Nanobody changes against a PepSY domain protein

Target, a PepSY domain-containing protein from Methyloceanibacter: MRILITAFALMFAMTTASFATDEALTEEQVEGVQTAIKAMGCTVEDTDIEMEKSGYEAEDVVCEDDVQYDVYLDKDFKVTNKVKED

Starting nanobody (VHH): QVQLQESGGGLVQAGGSLRLSCAASGSISSIYLMGWYRQAPGKQRELVAAIIEGGPANYANSVKGRFTISRDNAANTVYLQMNSLKPEDTAVYYCNVGIIVSPDYQQFYWGQGTQVTVSS

Numbering is sequential along each chain, with no antibody scheme. All structures and outcomes were computed predictions, and nothing was measured in a lab.

The starting site centred on the target strand T80–K84. In the binder's CDR3, D104, Q106 and F108 made backbone hydrogen bonds with target K84, K82 and T80, respectively, and Y105 lay against target N81 and V83. From the framework, W110 and R45 packed on target K78, and Q44 hydrogen-bonded to the backbone of target E28. Each mutant was built on the current lead, initially this starting design, and compared with it.

1. Bottom line on G55R + D104S + Y105F + Q106G: much poorer predicted binding. The mutant could not be placed reliably on the target. D104, Y105 and Q106 had all packed along the target strand, so altering them together may have loosened the pairing. G55, in CDR2, had made no steady contact.

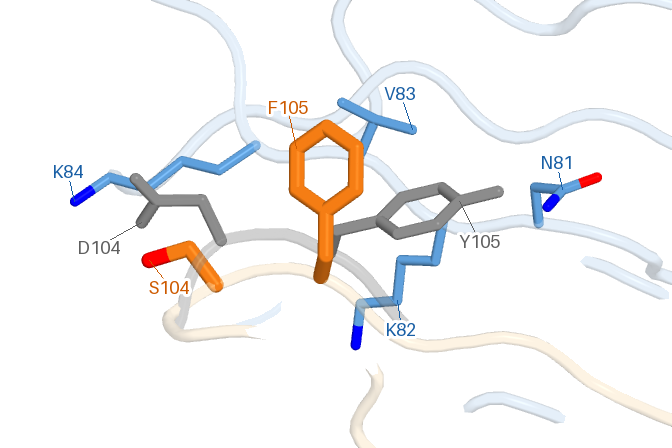
D104S and Y105F overlaid on the earlier pose by target N81–K84, with old side chains gray, new ones orange and target residues blue. Dashes in these pictures mark polar contacts in a single prediction; the text counts only contacts that most of the models share.

2. My read on D104Y + Y105F + Q107M + F108R: probably a large loss in predicted affinity. No dependable complex emerged. Phenylalanine at 105 lacked tyrosine's hydroxyl, and arginine put a charge where the F108 ring had covered target V79–K82. Either could have contributed.

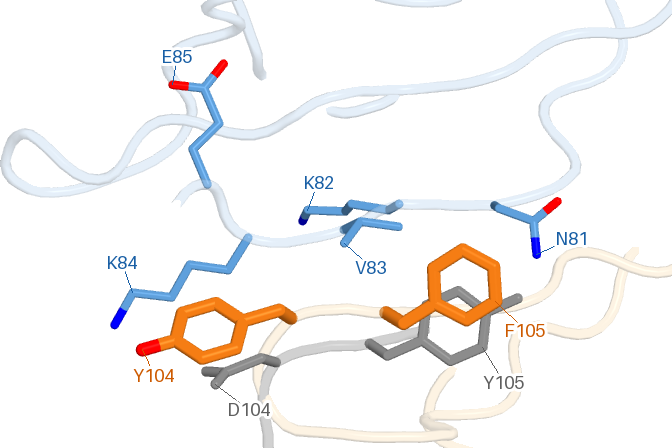
D104Y and Y105F overlaid on the earlier pose by target N81–E85.

3. For mutant D104S + Y105G + Q106L + Q107E, predicted affinity was far lower than the current lead's. Its position on the target was uncertain. Glycine removed the side chain that had met target N81 and V83, and may also have made the pairing stretch too flexible.

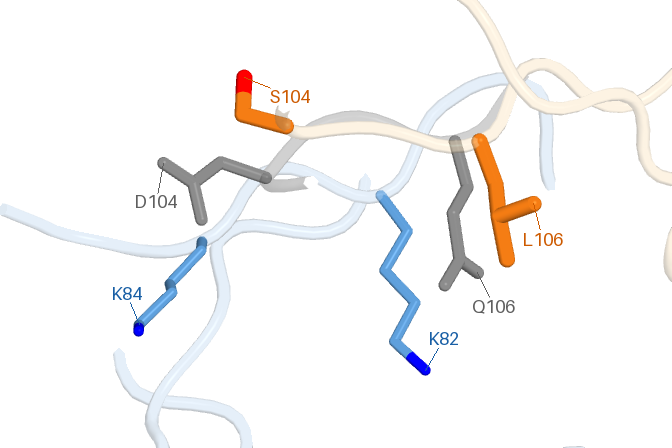
Q106L and D104S overlaid on the earlier pose by target K82 and K84.

4. Bottom line on Y105A + F108L: poorer predicted binding. Both aromatic rings along the target strand were gone, and no clear binding mode remained. Leucine kept position 108 hydrophobic but offered less flat surface for packing.

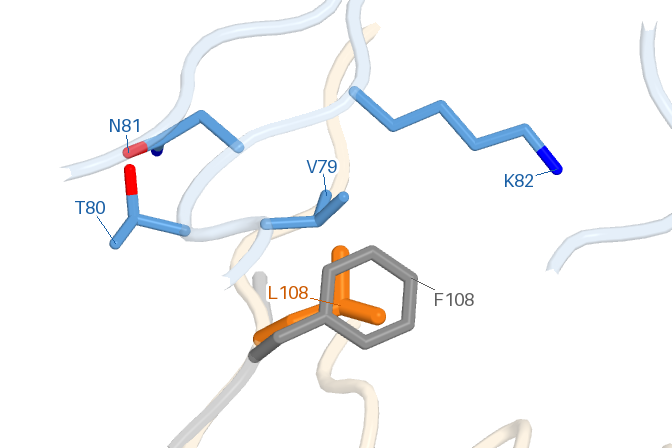
F108L beside target V79–K82.

5. My read on D104G + Y105K: probably a steep drop in predicted affinity. The docking became unreliable. An acid that had packed on target K84 was removed and a positive charge was added, plausibly a poor match for a strand bearing K82 and K84.

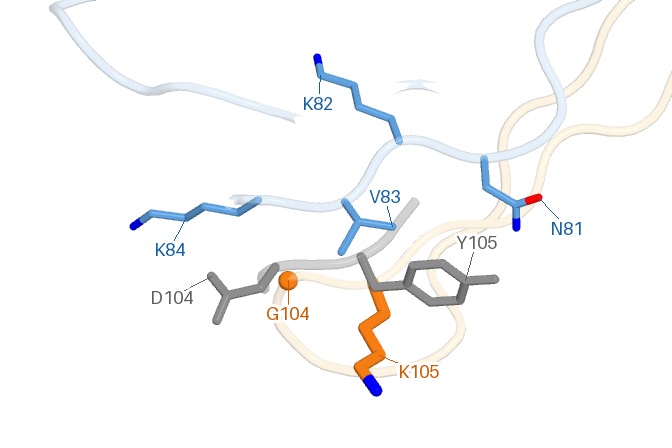
D104G and Y105K overlaid on the earlier pose by target N81–K84.

6. For mutant Q107L, predicted affinity fell below the current lead's. Q107 had only grazed target T80 and N81, yet leucine left the placement uncertain. Such light contact did not explain the loss, although a polar side chain may suit those polar neighbours better.

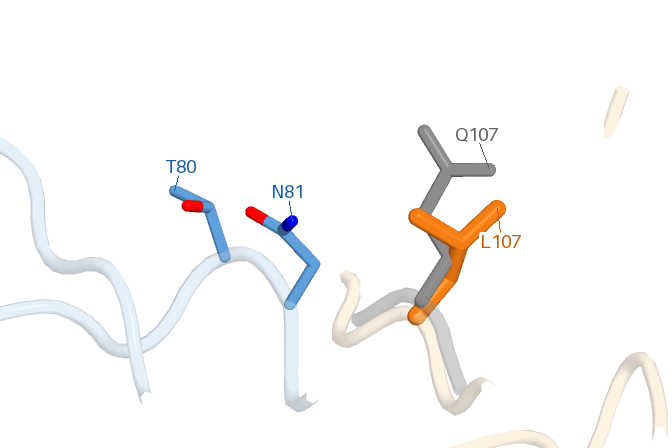
Q107L beside target T80 and N81.

7. Bottom line on I31M: improved predicted binding. This CDR1 position made no steady contact with the target as either isoleucine or methionine, so the contacts offered no explanation. The mutant became the current lead.

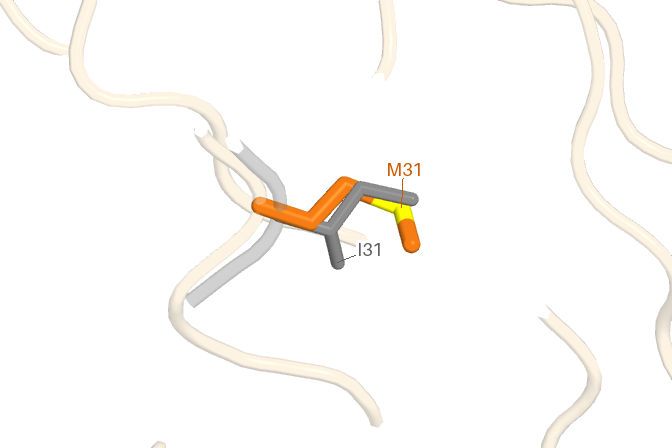
I31M, with no target residue close enough to draw.

8. My read on D104S + Q106G: probably a large loss in predicted affinity. No trustworthy pose was found, even with both aromatic rings retained. Serine and glycine can still form backbone hydrogen bonds, so I suspected lost packing on target K84 and K82, or a floppier loop.

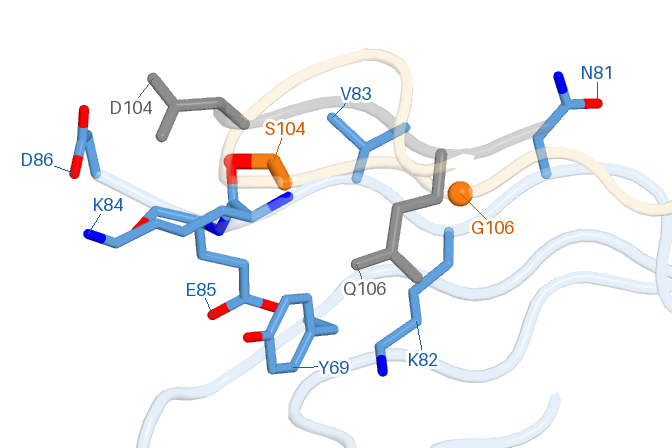
D104S and Q106G overlaid on the earlier pose by target Y69 and N81–D86.

9. For mutant D104S + Y105G + Q106L + Q107E, now alongside M31, predicted affinity was far lower than the current lead's. As in mutant 3, the complex was poorly defined. M31 evidently could not offset replacing the side chains along the target strand.

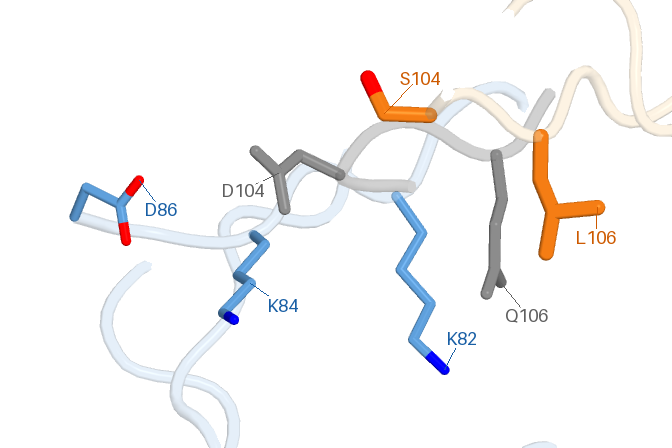
Q106L and D104S overlaid on the earlier pose by target K82, K84 and D86.

10. Bottom line on Q106H + F108Y: poorer predicted binding. The backbone pairing survived. H106 added a hydrogen bond to target K82, while Y108 kept the old ring's packing and also reached target M40. The extra contacts brought no predicted benefit and left the decline unexplained.

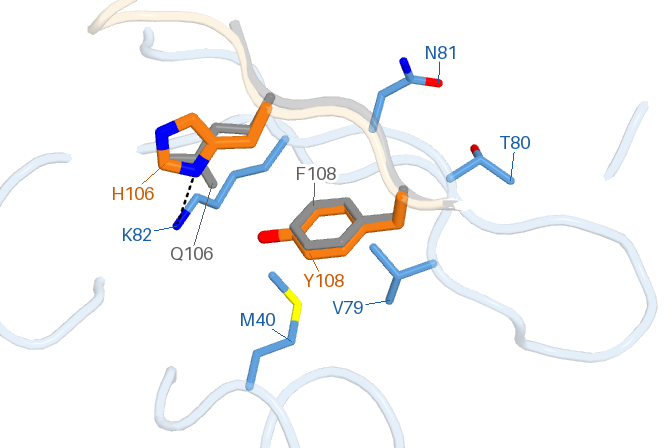
F108Y and Q106H beside target M40 and V79–K82.

11. My read on D104G + Y105T: probably a large loss in predicted affinity. The binder had no well-defined placement. Threonine, though polar, may have been too short to replace Y105 against target N81 and V83. This mutant also shared D104G with mutant 5, so the glycine was equally suspect.

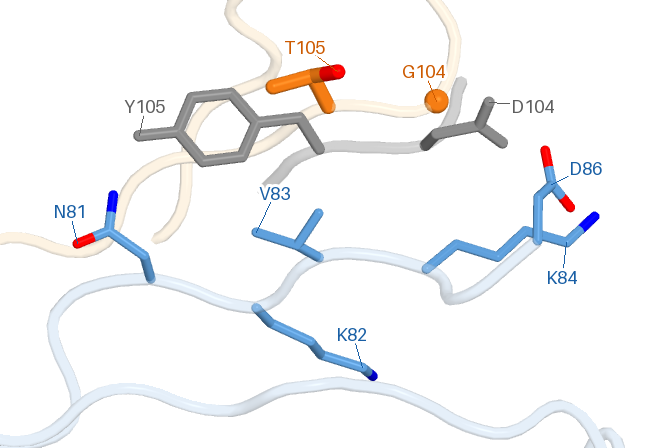
D104G and Y105T overlaid on the earlier pose by target N81–K84 and D86.

12. For mutant Y105G + Q106M, predicted affinity was far lower than the current lead's. No reliable arrangement appeared. Methionine could in principle pack on target K82 as glutamine had, but glycine left nothing to cover target V83.

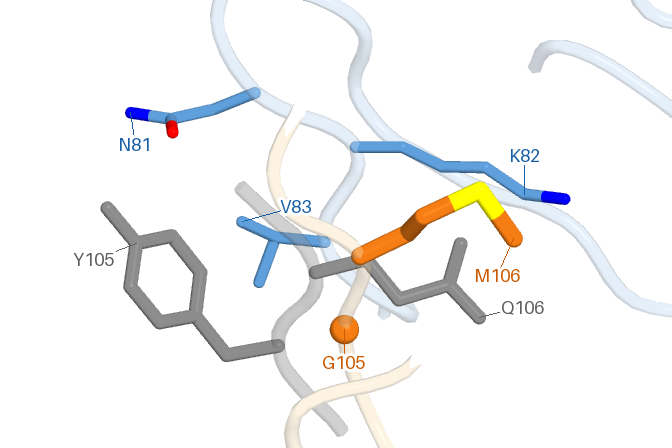
Q106M and Y105G beside target N81–V83.

13. Bottom line on F108K: much poorer predicted binding. This change alone was enough to leave the docking unresolved. The ring had spread over target V79–K82, and a flexible, charged lysine probably replaced it badly, especially with target K82 nearby.

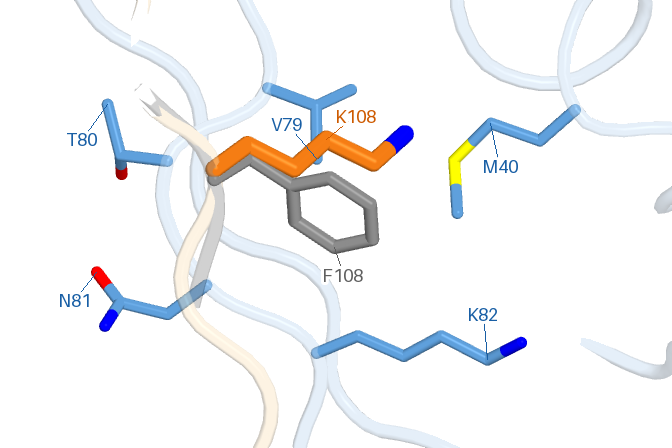
F108K overlaid on the earlier pose by target M40 and V79–K82.

14. My read on Y105A + F108Y: probably a loss in predicted affinity. Y108 preserved the packing and the backbone bond to target T80. A105 lost the hydrogen bond to target N81 and merely brushed K82 and V83. The pose held here but had not in mutant 4, which suggested that an aromatic ring at 108 helped anchor it.

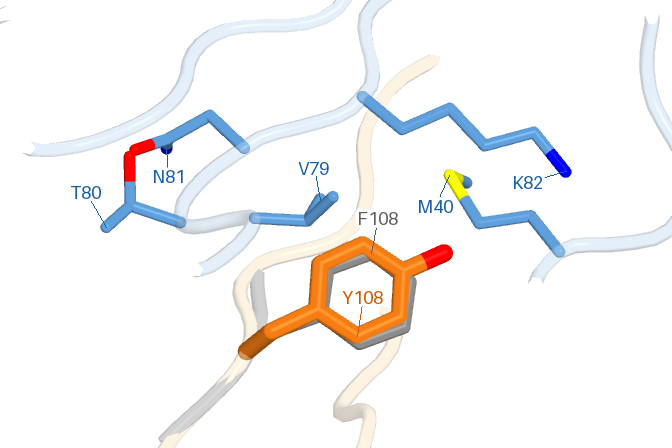
F108Y beside target M40 and V79–K82.

15. For mutant G55R + Q106V, predicted affinity was higher than the current lead's. Where glycine had made no steady contact, R55 packed on target G41 and hydrogen-bonded to the backbones of G41 and C63. V106, a good strand former, kept the backbone bond and packing with target K82. Elsewhere, binder Y32 gained a hydrogen bond and packing with K82, binder I52 met target M40, and F108 stopped packing on K82. The wider footprint probably helped, though neither change was tested alone. This became the current lead.

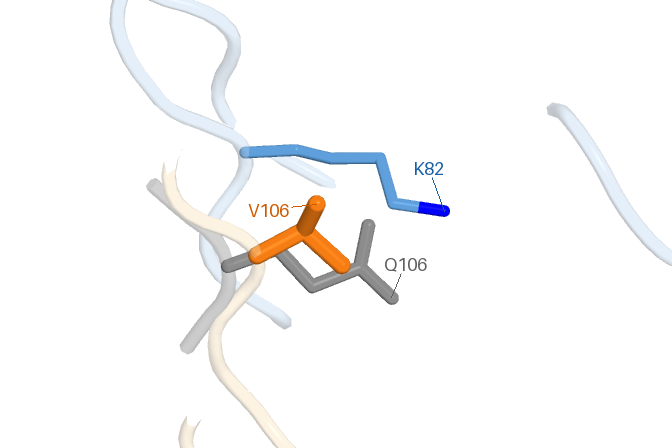
Q106V beside target K82.

16. Bottom line on R55Y + D104Q + Y105Q + F108V: much poorer predicted binding. The mutant could not be positioned with confidence. It gave up the arginine that reached target G41 and C63, the acid beside target K84 and the ring at 108 all at once, so no single cause could be assigned.

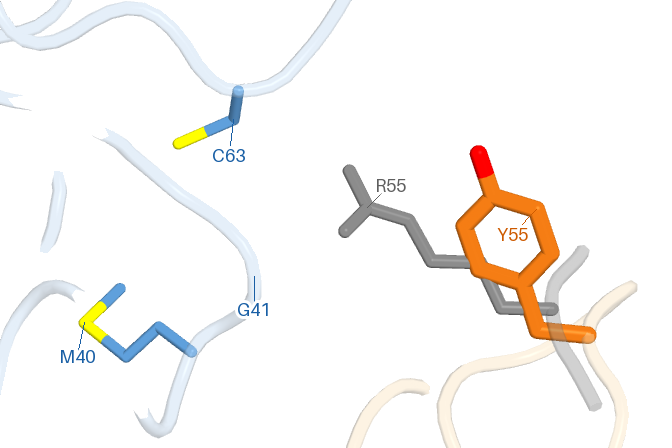
R55Y overlaid on the earlier pose by target M40, G41 and C63.

17. My read on L33Y + E53K + D104E + Y105Q: probably a gain in predicted affinity. In CDR1, Y33 kept leucine's packing on target M40 and added a hydrogen bond to the backbone of target A39. In CDR2, K53 just reached target E64, whereas E53 had made no steady contact. E104 kept the charge, backbone bond and packing at target K84. Q105 still hydrogen-bonded to target N81 and packed on V83, so tyrosine was not essential there. V106 lost its packing on target K82, and Q107 lost a hydrogen bond to the target T80 backbone. The credit could not be divided, and all four changes passed into the current lead.

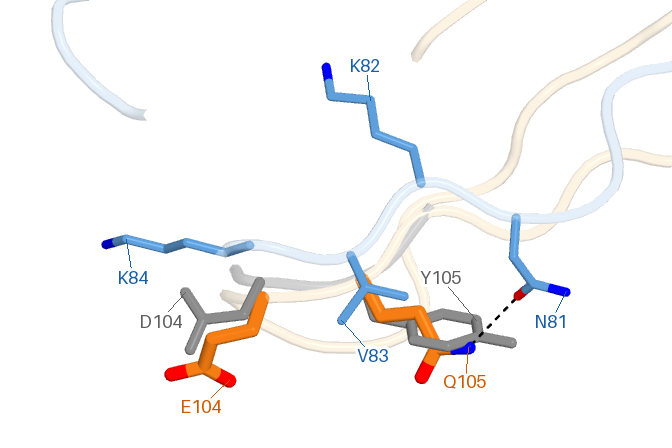
Y105Q and D104E beside target N81–K84.

18. For mutant Y33F + I52A + K53R + F108R, predicted affinity was far lower than the current lead's. No credible pose remained. F33 lacked the hydroxyl for bonding to target A39, A52 offered less bulk against target M40, and R108 again put a charge in place of the ring, any of which could have mattered.

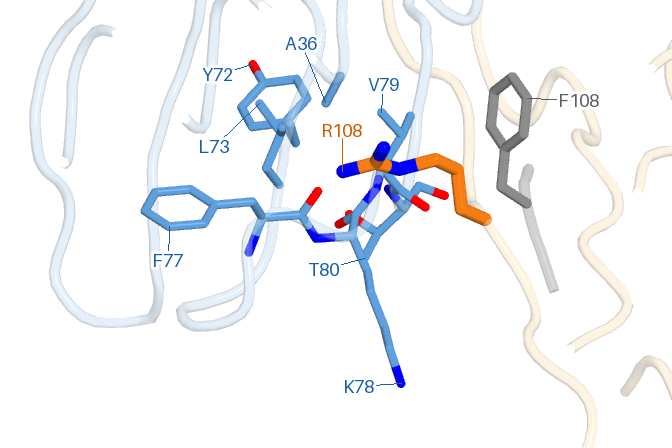
F108R overlaid on the earlier pose by target A36, Y72, L73 and F77–T80.

The best design overall was mutant 17, carrying I31M + L33Y + E53K + G55R + D104E + Y105Q + Q106V. Its interface was modelled with confidence, and its predicted binding was far better than that of the starting design.

Final sequence: QVQLQESGGGLVQAGGSLRLSCAASGSISSMYYMGWYRQAPGKQRELVAAIIKGRPANYANSVKGRFTISRDNAANTVYLQMNSLKPEDTAVYYCNVGIIVSPEQVQFYWGQGTQVTVSS

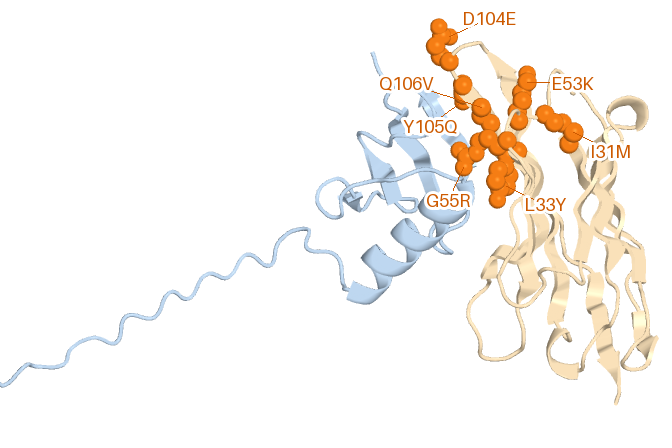
The final complex, with the target pale blue, the binder pale orange and the side chains that differ from the start as orange spheres.

The predictions favored a CDR3 that paired backbone to backbone with target T80, K82 and K84 through binder positions 108, 106 and 104. Position 108 did best as phenylalanine, covering target M40 and V79–N81. Every lead kept an acid at 104 beside target K84, and a side chain at 105 able both to hydrogen-bond to N81 and to pack on V83, either tyrosine or glutamine. Valine suited 106, and 107 was best left as glutamine.

The predictions also favored contact beyond the strand. Binder Y33, I52, Y37 and L47 supplied aromatic and hydrophobic packing against the target helix at A39 and M40, while Y32 hydrogen-bonded to target K82. The long, positive R55 packed on target G41 and formed a salt bridge with E64 in the final model. Framework R45 and W110 held the target loop D76–V79.

The predictions disfavored a positive charge at 108 and leucine at 107. Mutants with glycine or another small residue at 104 or 105, glycine at 106, or an aliphatic side chain at 108 also all fared worse, although those changes were only tested in combination.